An isoleucine sits midway along a strand of our target, holo-[acyl-carrier-protein] synthase, and offers a binder two things at once: a backbone to pair with and a greasy side chain to cover.

Here is the target: MSVRGLGIDVVDVPAFAVQLTEPGSGFVAGTFTAGEQAASQAGPGTPALAYAARFAAKEAFVKAWSVGRLGRAPQLGELDLREVELVSDPWSRPSLVLHGQVRDAVREALGPDVAIHVSLSHDGPAAVAVVLLETPD

And here is our starting design, a 70-residue minibinder: SSYIIAKARIDVTDEDGEVHVLEFEKAFEVPVSGLTPEEREELMREAAEAGREAYERAKELVREEKARRR

In silico complex, binder last:
């Protein structure tokens, strides 16, 4: 496996919580899938932390993807972050699933066998996400 | 070995409720032959720690800058 990108994102949960409740913004519906919204509301901890962790993961992915090259990242312009979905297995292990244009761009640039590793952590007011992209040798 | 650059964006809210956006990059050493599962876990742990440290440093820098302006 060869490393193709590494991204880090840190979300200040208190500030993020304010953004989540802003009337008329459309931020939640525009950023999270229905599945992510349900999981964020039902899971352990506060919904704000759950949403912040998922947002951090999406942003860490974007950074890992944009770093992943000598060539310019494809001009994805406005990334639809719903196409970078955080899901959990029955043991609450997080993973990222790519959809739509993001999935197609990643497959074109890195091939169909790209491995996407995600780590989520929380330390005080900060939600931290790390994404690592690897490809077969 | 080789190096990979990780990029990070950190949003910090100051005492007045203003949001400051700071960005940083950090180089991480990776084996040319790739990572074992154990090495991958360690790299990701190190990256998470770097993110936490940068967040705390960013908060301190914002506090220091505001104090200088007063």
């Amino acid at each position: 496996m060869s490393v193709r990108g590494l991204g880090i994102d840190v979300v200040d949960v208190p500030a993020f919580a304010v953004q989540l409740t802003e009337p008329g913004s459309g931020f939640v519906a525009g950023t999270f899938t229905a599945g992510e919204q349900a999981a964020s509301q039902a899971g352990p901890g506060t919904p704000a932390l759950a949403y912040a962790a998922r947002f951090a993961a999406k942003e860490a992915f974007v950074k890992a993807w944009s770093v992943g090259r000598l060539g310019r990242a494809p001009q994805l312009g406005e990334l639809d972050l719903r196409e970078v979905e955080l899901v959990s297995d029955p043991w609450s292990r997080p993973s990222l699933v790519l959809h739509g244009q993001v999935r197609d761009a990643v497959r074109e640039a890195l091939g169909p066998d790209v491995a996407i590793h995600v780590s989520l952590s929380h330390d005080g007011p900060a939600a931290v996400a790390v994404v690592l992209l690897e490809t077969p040798d | 070995s080789s190096y990979i650059i990780a990029k990070a964006r950190i949003d910090v809210t100051d005492e007045d409720g203003e949001v400051h956006v700071l960005e940083f990059e950090k180089a991480f050493e990776v084996p040319v032959s790739g990572l074992t599962p154990e090495e991958r876990e360690e790299l990701m742990r190190e990256a998470a720690e770097a993110g936490r440290e940068a967040y705390e440093r960013a908060k301190e820098l914002v506090r220091e800058e505001k104090a200088r302006r007063r």

Every structure and binding outcome we discuss is a computational estimate, and none has been measured.

That isoleucine is the target's I8. The binder's first strand runs alongside it, while its second strand and first helix cover the neighbouring sheet. Each trial mutates the best design so far, which we call the incumbent, and is judged against it.

We begin with S33Y/L43S. The binder's S33, in a loop, grazes target M1 and D137, and its helix residue L43 rests on target L6. Predicted affinity for this pair is severely compromised. The tyrosine stays peripheral, the serine finds no lasting partner, and binder K7 loses its backbone hydrogen bond to target I8. Uncovering hydrophobic L6 seems the likelier cause.

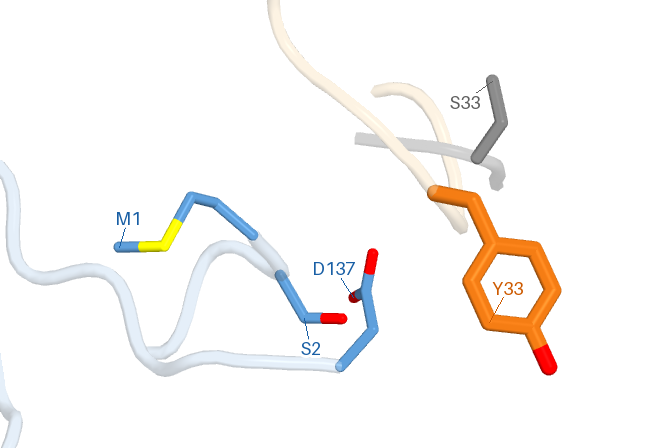
Binder mutation S33Y is shown near target M1, S2 and D137, with the old side chain gray, the new one orange and target residues blue. Each close-up shows one of several predicted models, with close polar atoms joined by dashes; the discussion ignores those that don't recur across predictions.

Trial 2 is R40P/A47L, both in the helix. Binder R40 hydrogen-bonds to target H117, touches L132 and forms a salt bridge with E134, while A47 nestles against target L6, I8 and V130. As far as modelled binding goes, the pair is strongly detrimental. Proline keeps only L132, and although leucine retains alanine's partners, binder A6 comes off target L6 and I8. Lost polar bonds, a disturbed helix and crowding could all contribute.

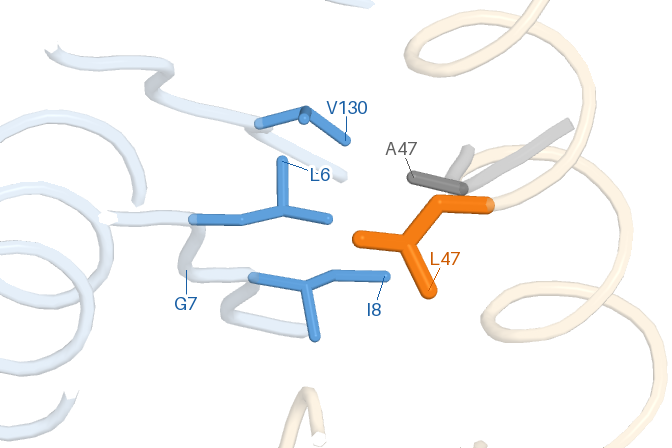
Binder mutation A47L is shown with target L6, G7, I8 and V130.

Now consider L43Q/Y55D. Binder L43 covers target L6, and Y55, farther along the helix, lies against target V10, P125 and A126 and hydrogen-bonds to D12. Expected affinity falls far below the incumbent's. The variant cannot be placed reliably, so we have no new contacts to read. Plausibly, glutamine covers L6 poorly and aspartate repels the target's D12.

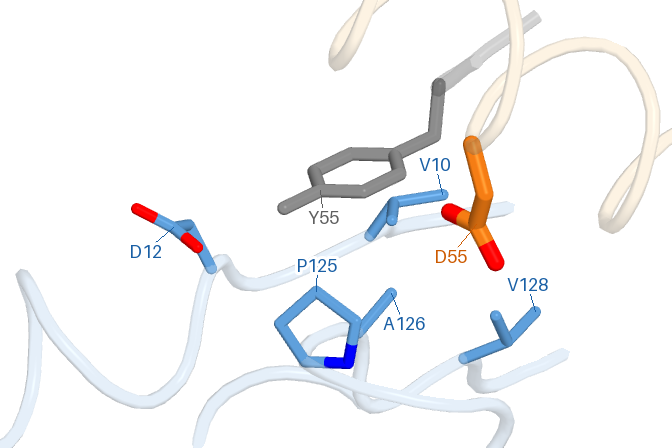
Binder mutation Y55D, laid onto the earlier design's pose, is shown with target V10, D12, P125, A126 and V128.

Trial 4 takes us to the first strand with A6F/K7Q. Binder A6 touches target L6 and I8, while K7 pairs with the backbone of I8 and leans on target V67. Predicted affinity is essentially unaltered, so the incumbent stays. The phenylalanine touches only I8, and the glutamine exchanges lysine's contacts for a backbone hydrogen bond to target K63. Gains and losses may simply cancel.

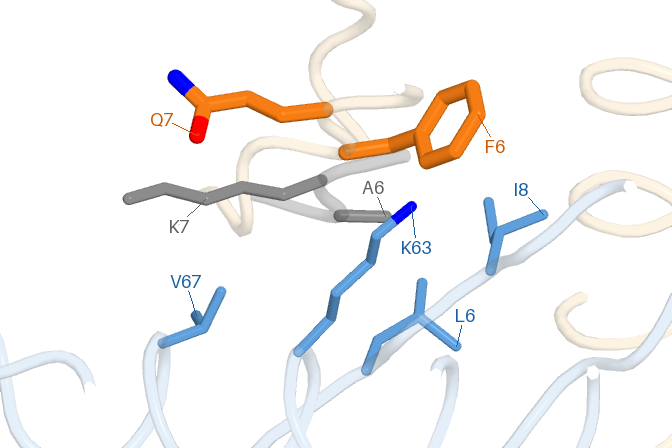
Binder mutations K7Q and A6F are shown with target L6, I8, K63 and V67.

Next comes F28V/L35R. On the binder's second strand, F28 meets target L6, and its loop residue L35 meets target V3. For binding the target, this is predicted to be highly detrimental. Valine still reaches L6, but arginine only skims V3, and the binder loses K7's backbone bond and R52's salt bridge to target D123. Thinner hydrophobic cover at this end may loosen the whole interface.

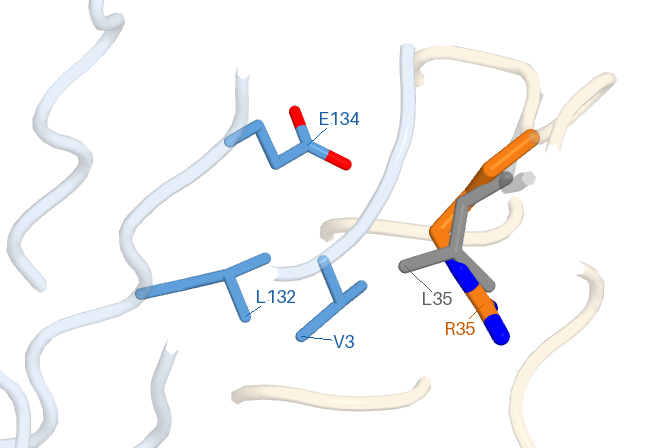
Binder mutation L35R is shown with target V3, L132 and E134.

In trial 6, I10K/L43W replaces the binder's strand contact with target V10 and its helix contact with target L6. Computed affinity decreases relative to the incumbent. Lysine turns to a salt bridge with target D9, tryptophan shifts to target V3, and binder K7's backbone bond disappears. The new partners apparently do not repay leaving two hydrophobic ones.

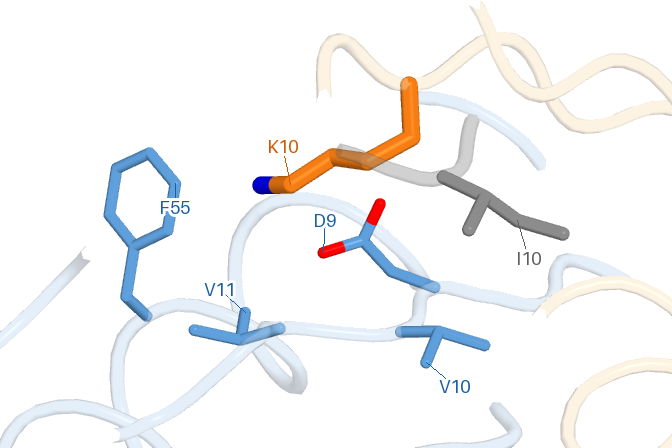
Binder mutation I10K is shown with target D9, V10, V11 and F55.

What about T13H/S33K? On the binder's first strand, T13 hydrogen-bonds to target D12, while S33 hovers by the target's chain ends. Affinity is predicted to stay in the same class, and we keep the incumbent. Histidine makes a backbone bond to D12 and touches target A15, and lysine remains marginal. Contacts lost elsewhere along the strand may offset the addition.

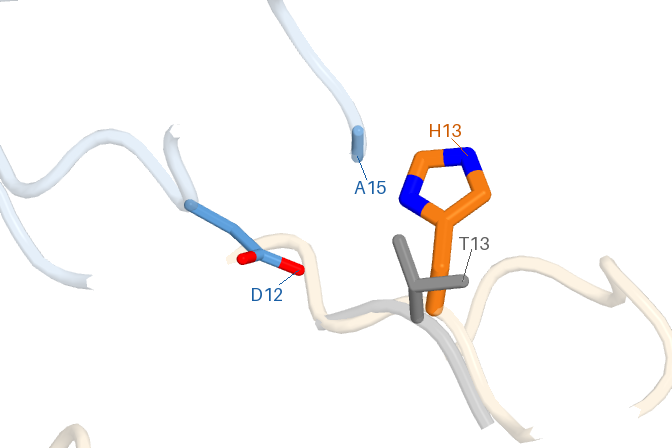
Binder mutation T13H is shown with target D12 and A15.

Trial 8 is F28W/M44Q. Binder F28 touches target L6, and M44 spreads from the helix across target H117, V118, S119, V130 and L132. As far as predicted binding goes, the pair is neutral, and it is not kept. Glutamine holds only V130, but tryptophan spans both L6 and I8. The larger ring may compensate for the methionine, though we cannot separate their effects.

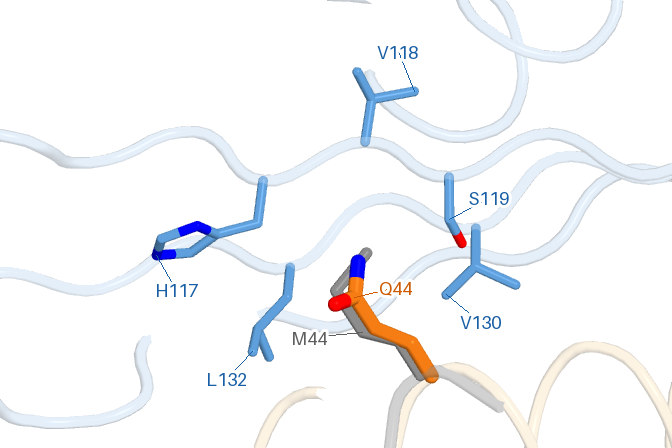
Binder mutation M44Q is shown with target H117, V118, S119, V130 and L132.

Back on the first strand, we have K7Y/D11M. Binder K7 bonds to target I8 and touches V67, whereas D11 only brushes target V10 and D12. Modelled affinity increases over the incumbent, and both mutations carry forward. Tyrosine keeps lysine's contacts and adds target K63. Methionine pairs backbones with target V10 and rests on V11. Between them, binder R9 gains a backbone bond to target I8 and a salt bridge to D9. Removing a negative charge near the target's D9 and D12 may let the strands zip together further.

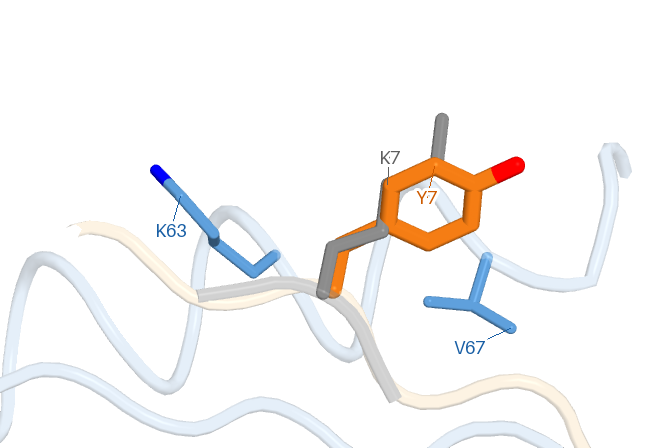
Binder mutation K7Y is shown with target K63 and V67.

Trial 10 applies I10F/M44N to this new incumbent. Binder I10 sits on target V10, and M44 covers the patch around target V130. Predicted affinity is heavily compromised. Phenylalanine still meets V10, but asparagine touches only target S119, and binder R9 loses its new bonds. A short polar side chain probably leaves the patch bare, while the ring may disturb strand pairing.

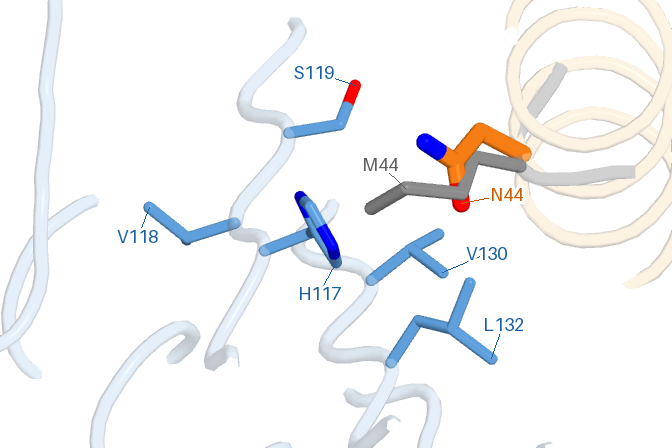
Binder mutation M44N is shown with target H117, V118, S119, V130 and L132.

Then comes S2R/I10V, both on the first strand. Binder S2 has no regular partner, and I10 contacts target V10. For binding, the pair is computed to be beneficial, and it becomes the incumbent. Arginine hydrogen-bonds to the backbone of target V3, and valine preserves the hydrophobic contact. The added bond may secure the strand's end, although the smaller valine could also fit better.

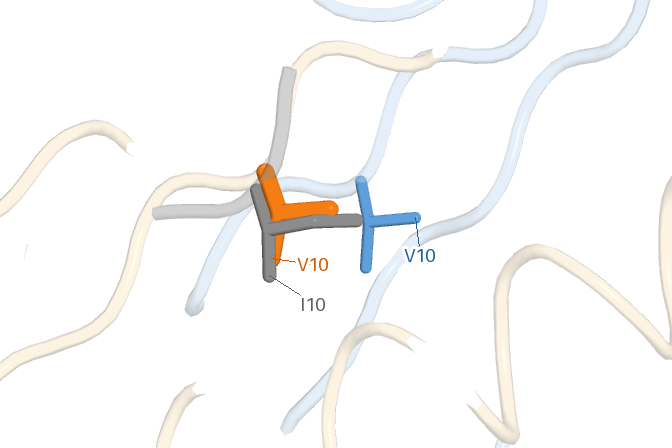
Binder mutation I10V is shown with the target's V10.

Trial 12, T13V/Y55L, changes two binder residues that hydrogen-bond to target D12, with Y55 also touching target V10, P125 and A126. Expected affinity drops below the incumbent's. Valine makes a backbone bond to D12 and meets target A15, while leucine retains only V10. Losing both hydroxyl groups near the aspartate may be the cost.

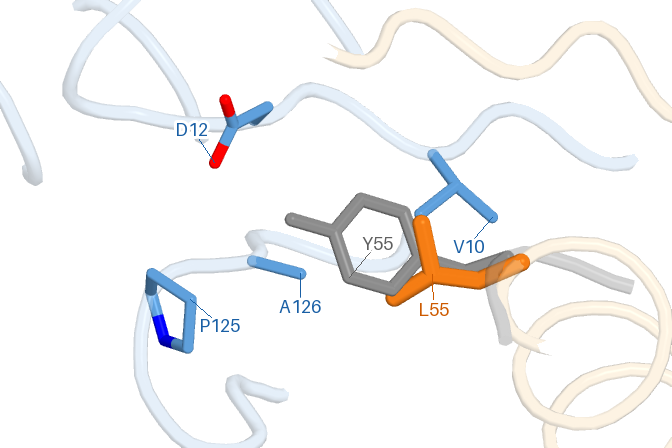
Binder mutation Y55L is shown with target V10, D12, P125 and A126.

With A8F/A47M, two binder alanines grow. A8 touches target I8 from the strand, and A47 faces target L6, I8 and V130 from the helix. Computed affinity is about unaltered, so neither is kept. Phenylalanine adds target K63 and methionine keeps alanine's partners, but binder Y7 loses K63 and its backbone bond. The flexible methionine may adapt to the space, with the extra bulk merely trading contacts.

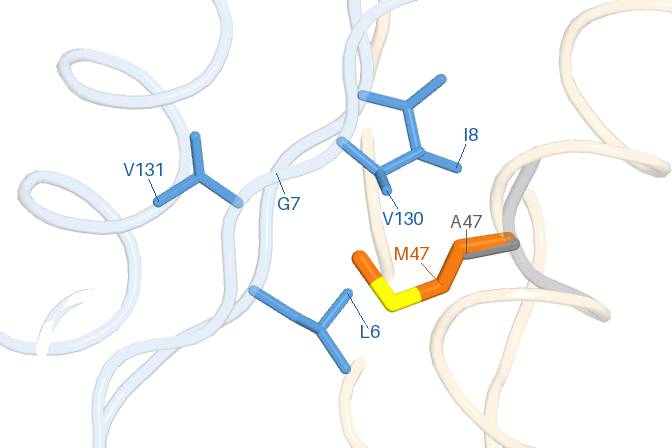
Binder mutation A47M is shown with target L6, G7, I8, V130 and V131.

Trial 14 is E23Y/A48W. On the binder's second strand, E23 forms a salt bridge with target K63, while its helix residue A48 scarcely reaches target S121, V128 and V130. The modelled effect on binding is neutral, and the incumbent stands. Tyrosine gives up the bridge, and tryptophan settles on target S121, D123 and V128. New surface contact plausibly balances the lost charge pair.

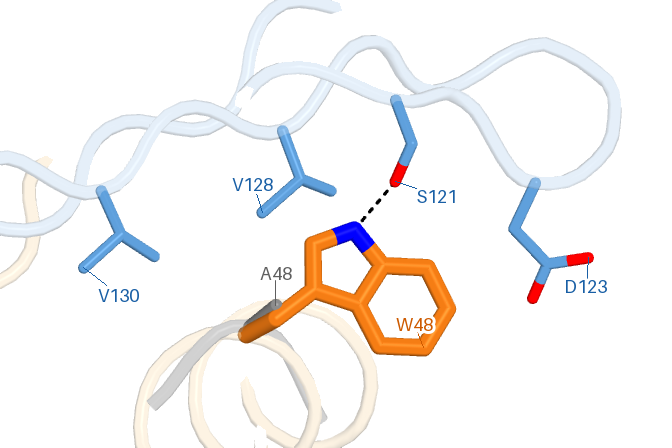
Binder mutation A48W is shown with target S121, D123, V128 and V130.

Now take I4L/M44G. Binder I4 lies against target V3 and L6, and M44 bridges the target's H117 and V130 strands. Predicted affinity is reduced relative to the incumbent. Leucine keeps the same partners, whereas glycine hardly reaches V130. The likelier culprit is glycine, which leaves the patch empty and tends to destabilize helices.

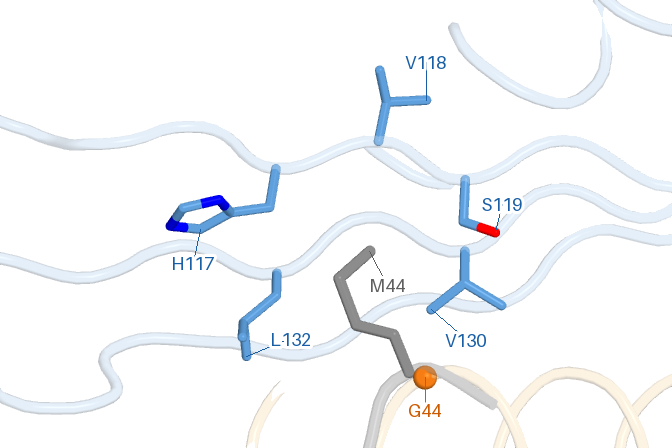
Binder mutation M44G is shown with target H117, V118, S119, V130 and L132.

Trial 16 is G34I/A47I. The binder's loop residue G34 grazes target M1, and A47 sits over target L6, I8 and V130. Modelled affinity is badly compromised. Binder I34 meets target D137 and I47 keeps alanine's partners, but binder A6 leaves L6, and Y7 loses its backbone bond and target K63. A branched side chain may fit poorly at 47. Still, the neutral A8F/A47M loses those same contacts, so they do not explain the difference.

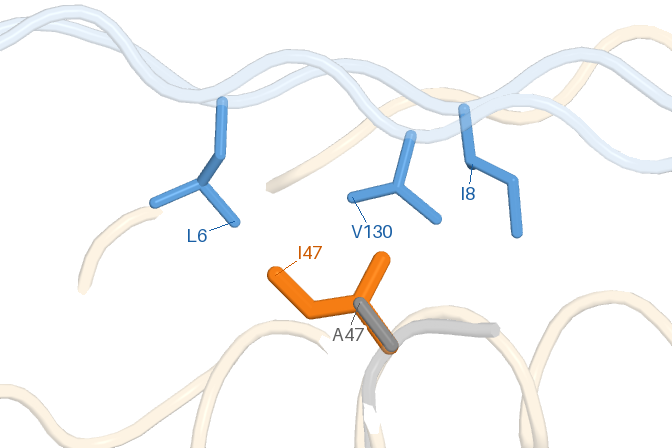
Binder mutation A47I is shown with target L6, I8 and V130.

Trial 17 is Y7P/Y55A. Binder Y7 pairs with target I8 and touches K63 and V67, while Y55 contacts target V10, D12, P125 and A126. Predicted affinity rises above the incumbent's, and both mutations are kept. Proline preserves the contacts at 7, presumably bonding through its carbonyl. Alanine only brushes target V10, and binder M11 trades a backbone bond with target D12 for packing against it. Proline might help preshape the strand, but the contacts do not readily explain the gain.

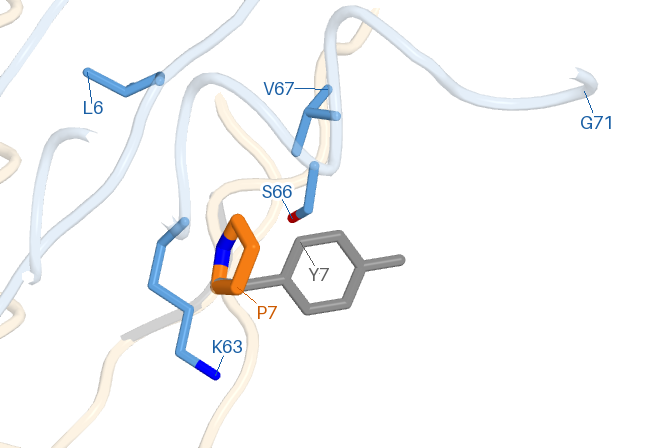
Binder mutation Y7P is shown with target L6, K63, S66, V67 and G71.

That makes S2R/K7P/I10V/D11M/Y55A the best design of the series, with a confidently modelled interface and predicted binding far better than the start's.

Its sequence is: SRYIIAPARVMVTDEDGEVHVLEFEKAFEVPVSGLTPEEREELMREAAEAGREAAERAKELVREEKARRR

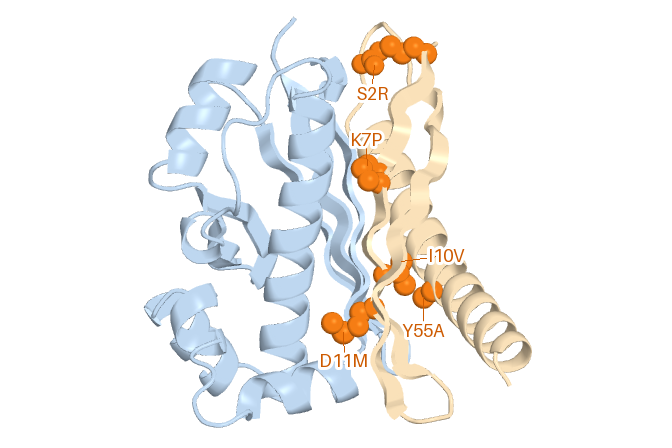
The whole final complex is shown with the target pale blue, the binder pale orange and side chains that differ from the start as orange spheres.

So what does this target want? The predictions favor a binder strand that pairs with the backbone of target I8 and V10. Along it, they favor arginine at 2 to reach target V3, proline or tyrosine at 7 against target K63 and V67, and arginine at 9 opposite target D9. A modest aliphatic residue suits binder position 10, and methionine is preferred to aspartate at 11.

Over the sheet, they favor hydrophobic cover from binder L35, L43 and an aromatic at 28, with M44 spanning the patch around target V130, a small A47 beside target I8, and R40 meeting target H117 and E134. A large residue at 55 is dispensable, at least alongside proline at 7.

Because the mutations come in pairs, each of these preferences is an inference. With that caution, the predictions tell us to avoid polar or oversized residues at binder position 43, asparagine or glycine at 44, branched side chains at 47, proline at 40, and positive charge at 10 or 35.